# Recognition of a spaetzle-like protein by a nanobody

A phenylalanine, aromatic among acidic neighbours, stands out on one loop of the target, protein spaetzle-like from Diorhabda. This loop and a nearby helix formed part of the site approached by a designed nanobody (VHH).

Target sequence: MVHHHSFVRPHSHCIYSFCRFNSNFFAGSAILFPDDLNFVLDEAPACATDSTYCEEYEDYPEQHLKNLLNWHQMNKNLFRIDVAPLLDTRDDDEEFVCKSRVTTIFPKIAKNTRNAWKIIINQGDNEEYKQGVVVERCLTAGRKCDVIGEKSQYFITACKQKYIYRRLLSLNDVGLPELDSFKLPSACCCSYRRKFDFRFQWRT

Starting nanobody: QVQLVESGGALVQPGGSLRLSCAASGFTLSEYLVRWYRQAPGKEREWVAGMMSGARLRSYEDSVKGRFTISRDDARNTVYLQMNSLKPEDTAVYYCNVFEDGDYWGQGTQVTVSS

All structures and binding effects described here were predicted by computation, and none was measured. Numbering is sequential along each chain and follows no antibody scheme.

In the starting model, the target's Phe39 lay against binder residues Leu33 in CDR1 and Met52, Leu57 and Ser59 in CDR2. The binder's Arg56 and Arg58 formed salt bridges with target Asp59 and Asp36, respectively, while CDR3 reached target Trp71. Each trial mutated the best nanobody so far, called the parent, and was compared with it.

## Trial 1. Y32L and R35D

With Y32L and R35D in CDR1, predicted affinity fell steeply. The parent's Tyr32 had rested on target Asn67, and its Arg35 had grazed target Val174 and Leu176. The variant could not be placed reliably. A short carboxylate may be ill suited to those nonpolar neighbours, but the aromatic ring was lost at the same time, so neither mutation could be singled out. Both were dropped.

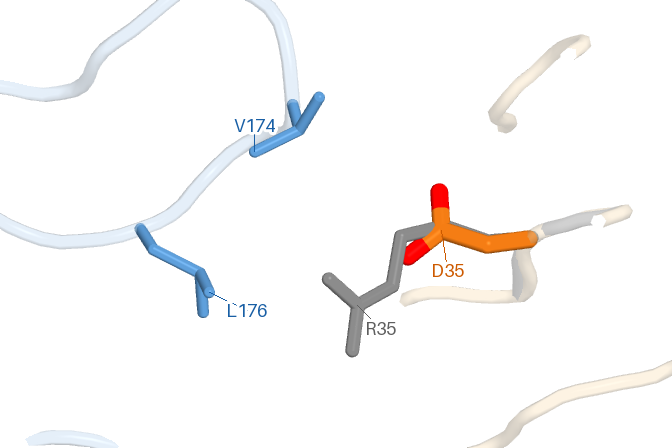
R35D near target Val174 and Leu176, with the variant laid onto the parent's pose (old side chain gray, new one orange, target residues blue). The close-ups each come from a single predicted structure, whose polar contacts are dashed; some don't hold up in repeat predictions, and the text doesn't count them.

## Trial 2. D101E

D101E in CDR3 was predicted to be tolerated, with no clear gain. Binder Asp101 had leaned on target Trp71 and made a backbone hydrogen bond to it, whereas the longer glutamate kept only the packing. The pose shifted, costing binder Arg56 its hydrogen bond to the backbone of target Asp35 and binder Thr69 its contact with target Phe33. These interactions appeared dispensable. The parent was retained.

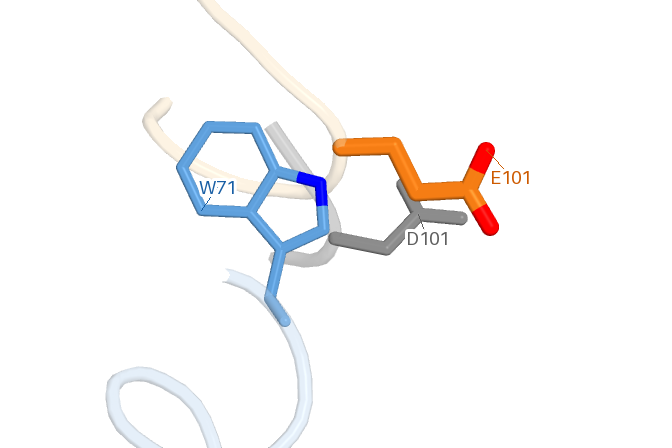
D101E beside target Trp71.

## Trial 3. G54N

G54N in CDR2 was predicted to boost binding. Glycine had made no lasting contact, while asparagine just reached target Asp59. The pose shifted and brought binder Ser53 against target Gln63. In exchange, binder Met52 left target Gly175, and binder Arg58 and Ser59 lost hydrogen bonds to the backbones of target Asn38 and Asp173. The benefit may have come from reseating the loop as much as from the new amide. This variant became the parent.

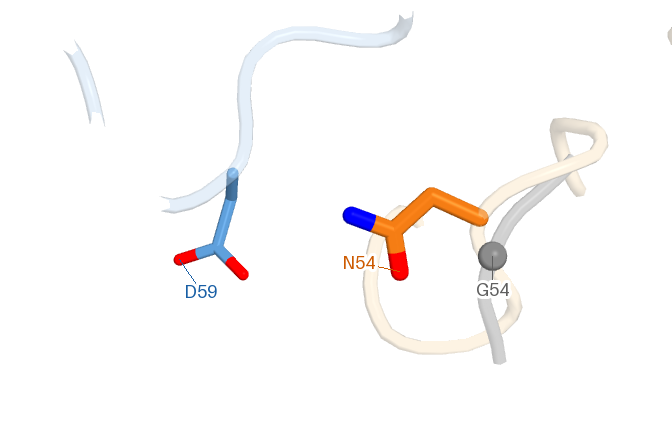
G54N near target Asp59, with the old binder laid onto the new pose.

## Trial 4. G50K and R58S

The CDR2 variant carrying G50K and R58S was expected to be a much weaker binder. The parent's Gly50 had brushed target Phe39, and its Arg58 had held target Asp36 by a salt bridge and target Leu37 by a backbone hydrogen bond. The variant took a different pose, with Lys50 lying against target Trp71 and hydrogen-bonding to its backbone, and Ser58 skimming the same residue. Crowding near Phe39, loss of the ion pair, or both could have displaced it. Neither mutation was kept.

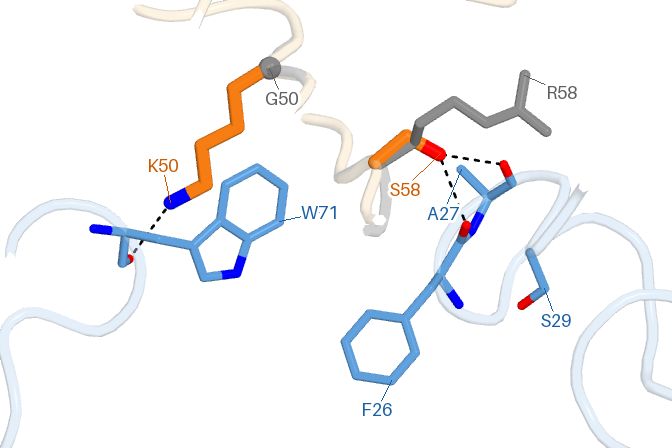
R58S and G50K with target Phe26, Ala27, Ser29 and Trp71, the old binder laid onto the new pose.

## Trial 5. N54K

Predicted binding was weaker with N54K. The light contact between binder Asn54 and target Asp59 disappeared, and lysine found no steady partner despite its complementary charge. A nearby acid does not guarantee a salt bridge, and the shorter amide probably fitted this part of CDR2 better. Asn54 stayed.

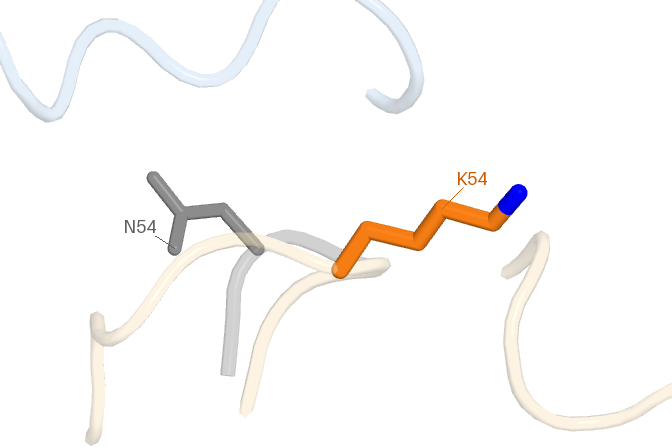
N54K, with the old binder laid onto the new pose and no target residue close enough to draw.

## Trial 6. R35N

R35N in CDR1 was predicted to be severely damaging. Although binder Arg35 had only grazed target Val174 and Leu176, the asparagine variant had no dependable pose. So slight a contact hardly explains the loss. Both short replacements, Asp and Asn, appeared in poor variants, suggesting that arginine's reach or charge helped to shape the binding face. Arg35 was retained.

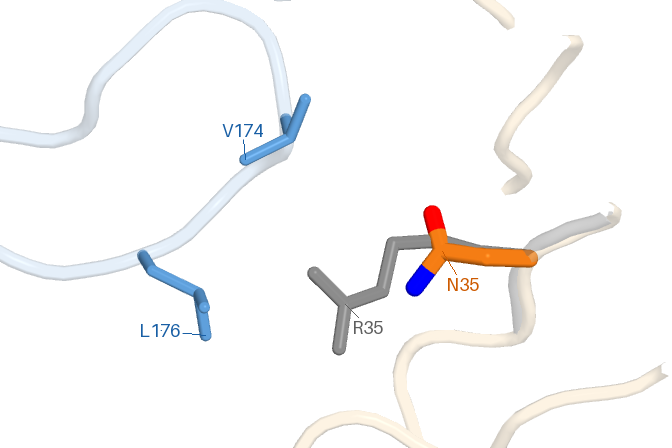
R35N near target Val174 and Leu176, with the variant laid onto the parent's pose.

## Trial 7. M52L

M52L in CDR2 was predicted to diminish binding greatly. Leucine touched target Phe39, Pro61 and His64 just as methionine had, so the contacts alone do not account for the result. A flexible, unbranched methionine may settle among these rings more comfortably than a branched side chain of similar size. The parent kept Met52.

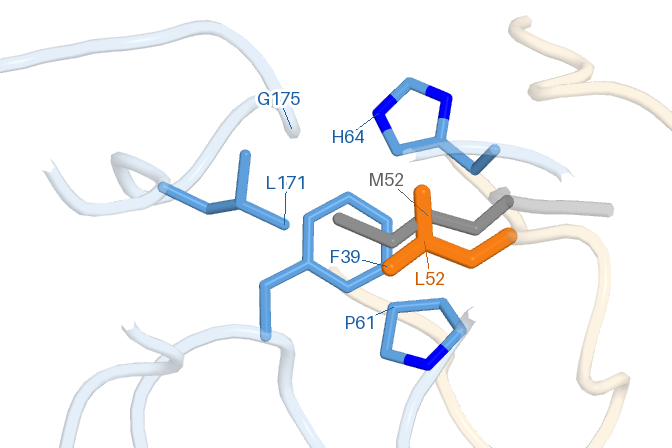
M52L among target Phe39, Pro61, His64, Leu171 and Gly175.

## Trial 8. E31P and L57G

Combining E31P in CDR1 with L57G in CDR2 made predicted binding far weaker. Binder Glu31 had made a backbone hydrogen bond to target Asn67, and binder Leu57 had covered target Leu37, Phe39 and Pro61. No reliable complex emerged for the variant. Glycine removed a hydrophobic side chain and proline restricted the backbone, and either could have been responsible. Both were discarded.

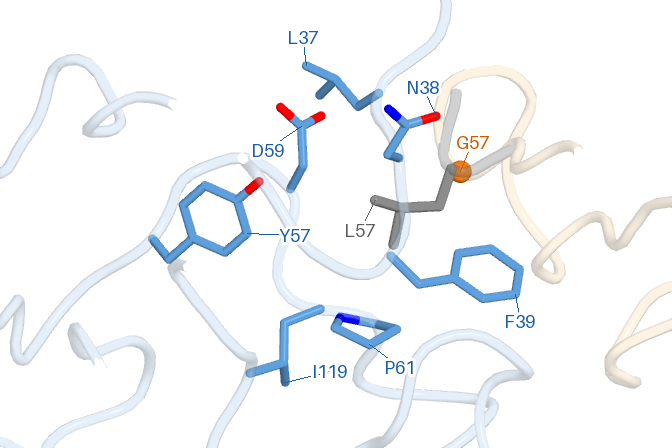
L57G laid onto the parent's pose, with target Leu37, Asn38, Phe39, Tyr57, Asp59, Pro61 and Ile119.

## Trial 9. R58K

R58K in CDR2 left predicted affinity essentially unchanged. Lysine reproduced arginine's packing and salt bridge with target Asp36, along with the backbone-to-backbone hydrogen bond to target Leu37. A positive charge on a long side chain seemed sufficient, with no special need for the guanidinium group. The parent continued with Arg58.

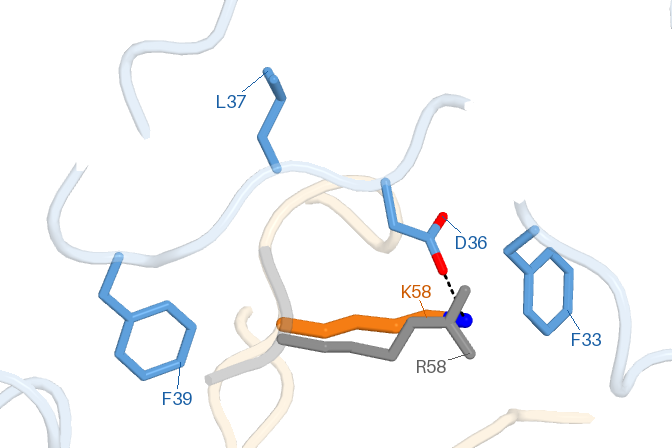
R58K with target Phe33, Asp36, Leu37 and Phe39.

## Trial 10. E100K

Predicted affinity rose with E100K in CDR3. Binder Glu100 had been in marginal contact with target Asn67 and Trp71, and lysine had no persistent contact, so no new interaction explains the gain. The charge reversal may have eased longer-range repulsion from the target's acidic residues. Lys100 was carried forward.

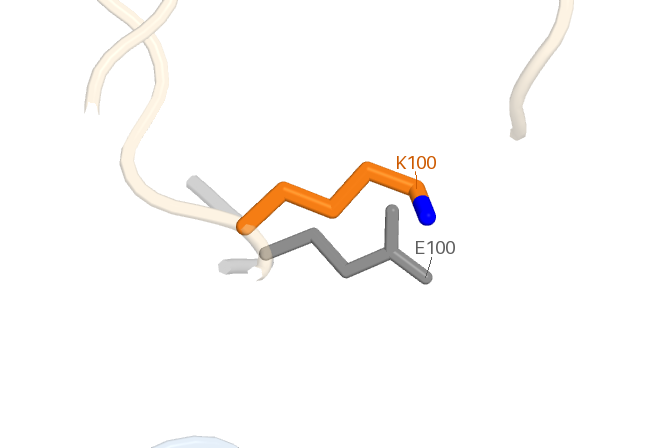
E100K, with no target residue close enough to draw.

## Trial 11. Y32D and S53G

Y32D in CDR1 together with S53G in CDR2 was predicted to be advantageous. Where binder Tyr32 had rested on target Asn67, aspartate formed a hydrogen bond, a natural pairing of carboxylate and amide. Binder Ser53 had lain against target Gln63, whereas glycine only brushed target Pro61.

Elsewhere, binder Met52, Leu57 and Phe99 gained contact with target Leu171, Asp59 and His64, respectively. Binder Glu31 lost its backbone hydrogen bond to target Asn67, and binder Arg35 its packing against target Val174. The new hydrogen bond or a more pliable CDR2 may have helped, but their effects were not separated. Both mutations entered the parent.

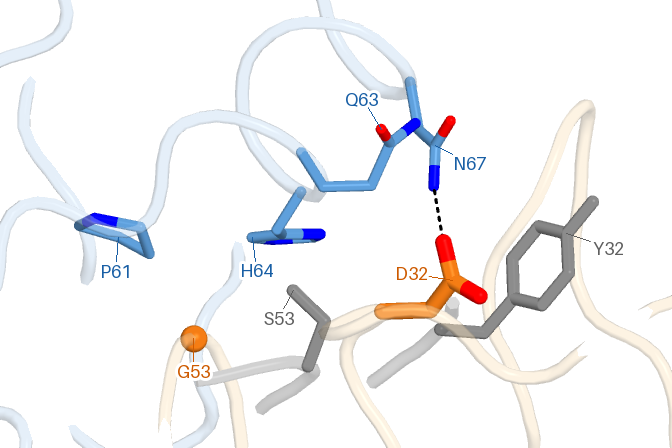
Y32D and S53G with target Pro61, Gln63, His64 and Asn67.

## Trial 12. L33R and D101N

With L33R in CDR1 and D101N in CDR3, the nanobody was expected to be a far weaker binder. Its Leu33 had nestled against target Phe39, His64 and Gly175, while its Asp101 had scarcely reached target Trp71. The variant had no trustworthy pose. Forcing a large, charged group into leucine's place seems the likelier cause, although neither mutation was tested alone. The parent stood.

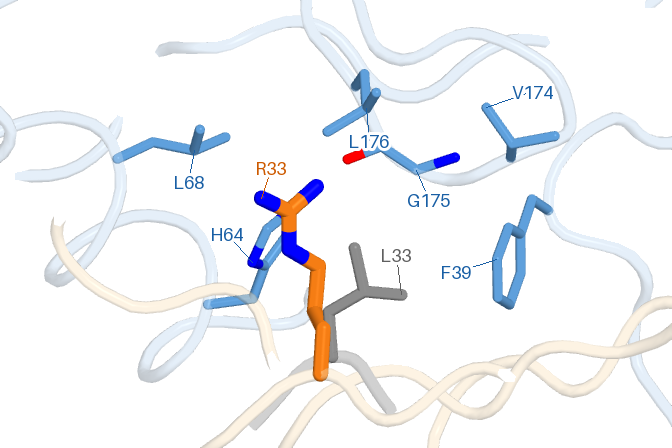
L33R laid onto the parent's pose, with target Phe39, His64, Leu68, Val174, Gly175 and Leu176.

## Trial 13. R58E

Predicted affinity fell sharply with R58E. Binder Arg58 had paired with target Asp36 and hydrogen-bonded to the backbone of target Leu37, but the glutamate variant could not be positioned with confidence. Setting one carboxylate opposite another probably turned attraction into repulsion. The mutation was rejected.

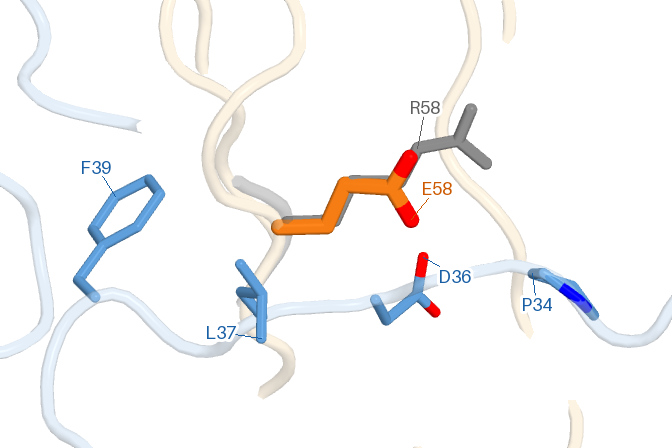
R58E laid onto the parent's pose, with target Pro34, Asp36, Leu37 and Phe39.

## Trial 14. R58F

R58F was predicted to be highly damaging. The parent's salt bridge to target Asp36 was no longer possible, and no convincing pose remained. Phenylalanine offers bulk and a packing surface, which apparently could not stand in for positive charge beside this acid. The parent was unchanged.

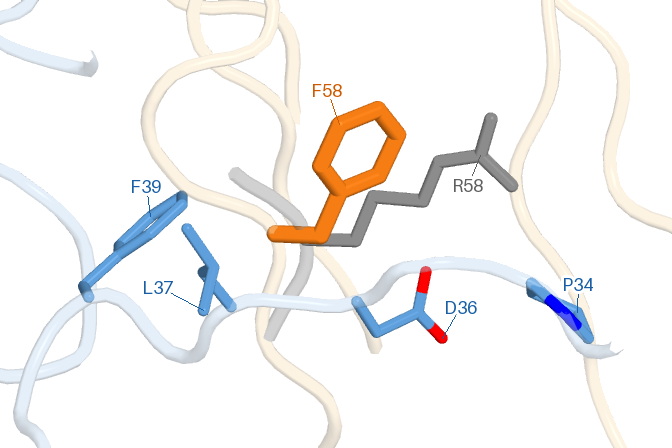
R58F near target Pro34, Asp36, Leu37 and Phe39, superimposed on the parent's pose.

## Trial 15. R58N

Predicted binding was much weaker with R58N. The modelled complex again became uncertain. Asparagine can donate hydrogen bonds, but it is short and neutral, and it presumably could not engage target Asp36 as arginine and lysine had. The binder kept Arg58.

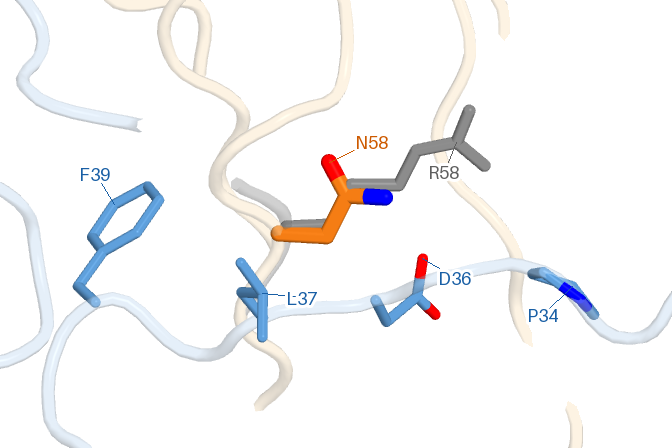
R58N overlaid on the parent's pose, beside target Pro34, Asp36, Leu37 and Phe39.

## Trial 16. S59Y

S59Y in CDR2 was predicted to diminish binding substantially. Binder Ser59 had sat against target Phe39, whereas tyrosine lay against target Asp173 in a shifted pose. Binder Leu33 and Met52 also lost their packing with Phe39, and binder Arg35 left target Leu176. The large ring probably acted as a wedge where only a small side chain fitted. Ser59 was retained.

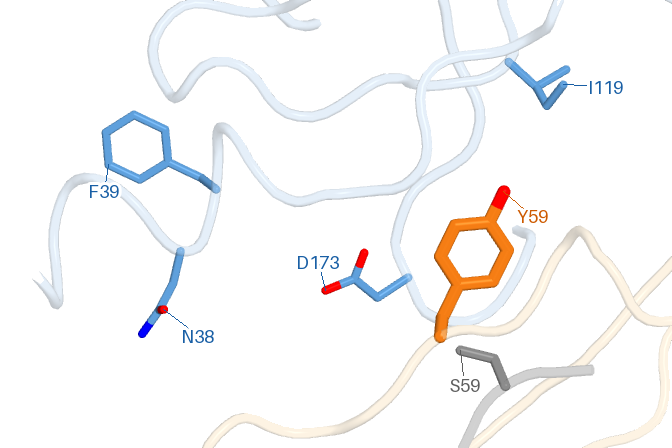
S59Y with target Asn38, Phe39, Ile119 and Asp173.

## Trial 17. L33M and R58L

With L33M in CDR1 and R58L in CDR2, predicted affinity fell a long way. The parent's Leu33 had contacted target Phe39, His64 and Gly175, and its Arg58 had engaged target Asp36 and Leu37. The variant gave no reliable pose. Judging by the other uncharged replacements at position 58, losing the salt bridge could have been enough, which leaves the effect of Met33 unknown. Neither mutation was adopted.

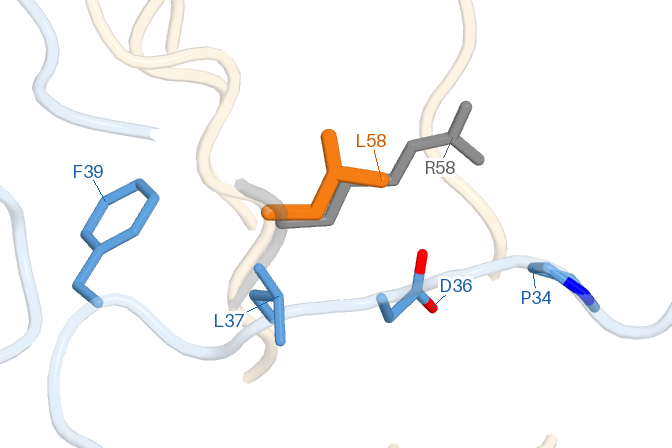
R58L laid onto the parent's pose, with target Pro34, Asp36, Leu37 and Phe39.

## The final design

The best design was the variant from trial 11, which carried Y32D, S53G, G54N and E100K. It was expected to be a much stronger binder than the starting nanobody, and its interface was modelled with confidence.

Final nanobody: QVQLVESGGALVQPGGSLRLSCAASGFTLSEDLVRWYRQAPGKEREWVAGMMGNARLRSYEDSVKGRFTISRDDARNTVYLQMNSLKPEDTAVYYCNVFKDGDYWGQGTQVTVSS

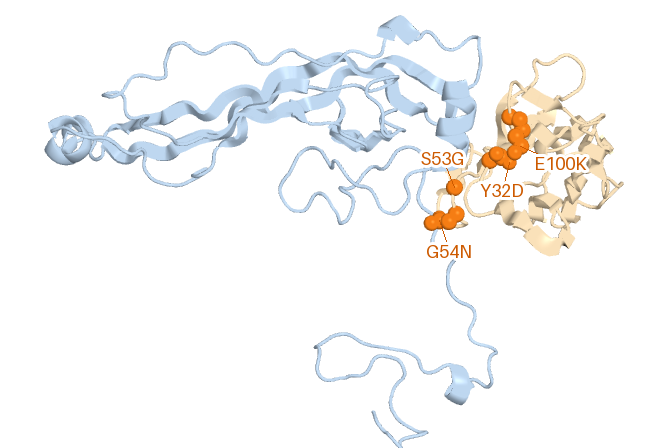
The whole final complex, with the target pale blue, the binder pale orange and the side chains that differ from the start as orange spheres.

## What the target asks of a binder

The predictions favored a close, largely hydrophobic fit around target Phe39, supplied by binder Leu33, Met52, Leu57 and Ser59. Single mutations supported methionine over leucine at position 52 and a small side chain at 59. The evidence for the leucines at 33 and 57 came only from contacts and paired mutations.

Beside this patch, the target's acids favored complementary partners. Target Asp36 called for a long, positive side chain, Arg or Lys, at binder position 58. In the final model, target Asp59 took a salt bridge from binder Arg56 and a hydrogen bond from binder Asn54, while the CDR2 backbone paired with that of target Leu37.

Along the target's helix, binder Asp32 hydrogen-bonded to Asn67, and the aromatic binder residue Phe99 covered His64, Asn67, Leu68 and the adjoining Trp71. In the binder, the predictions favored Asp32 and Gly53 as a pair, lysine over glutamate at 100, and keeping Arg35 near target Leu176.

They argued against neutral or acidic residues at binder position 58, a bulky ring at 59, leucine at 52, lysine at 54 and short polar side chains at 35. The predicted gains all came from mutations at the rim of the interface, with the side chains facing target Phe39 and Asp36 left intact.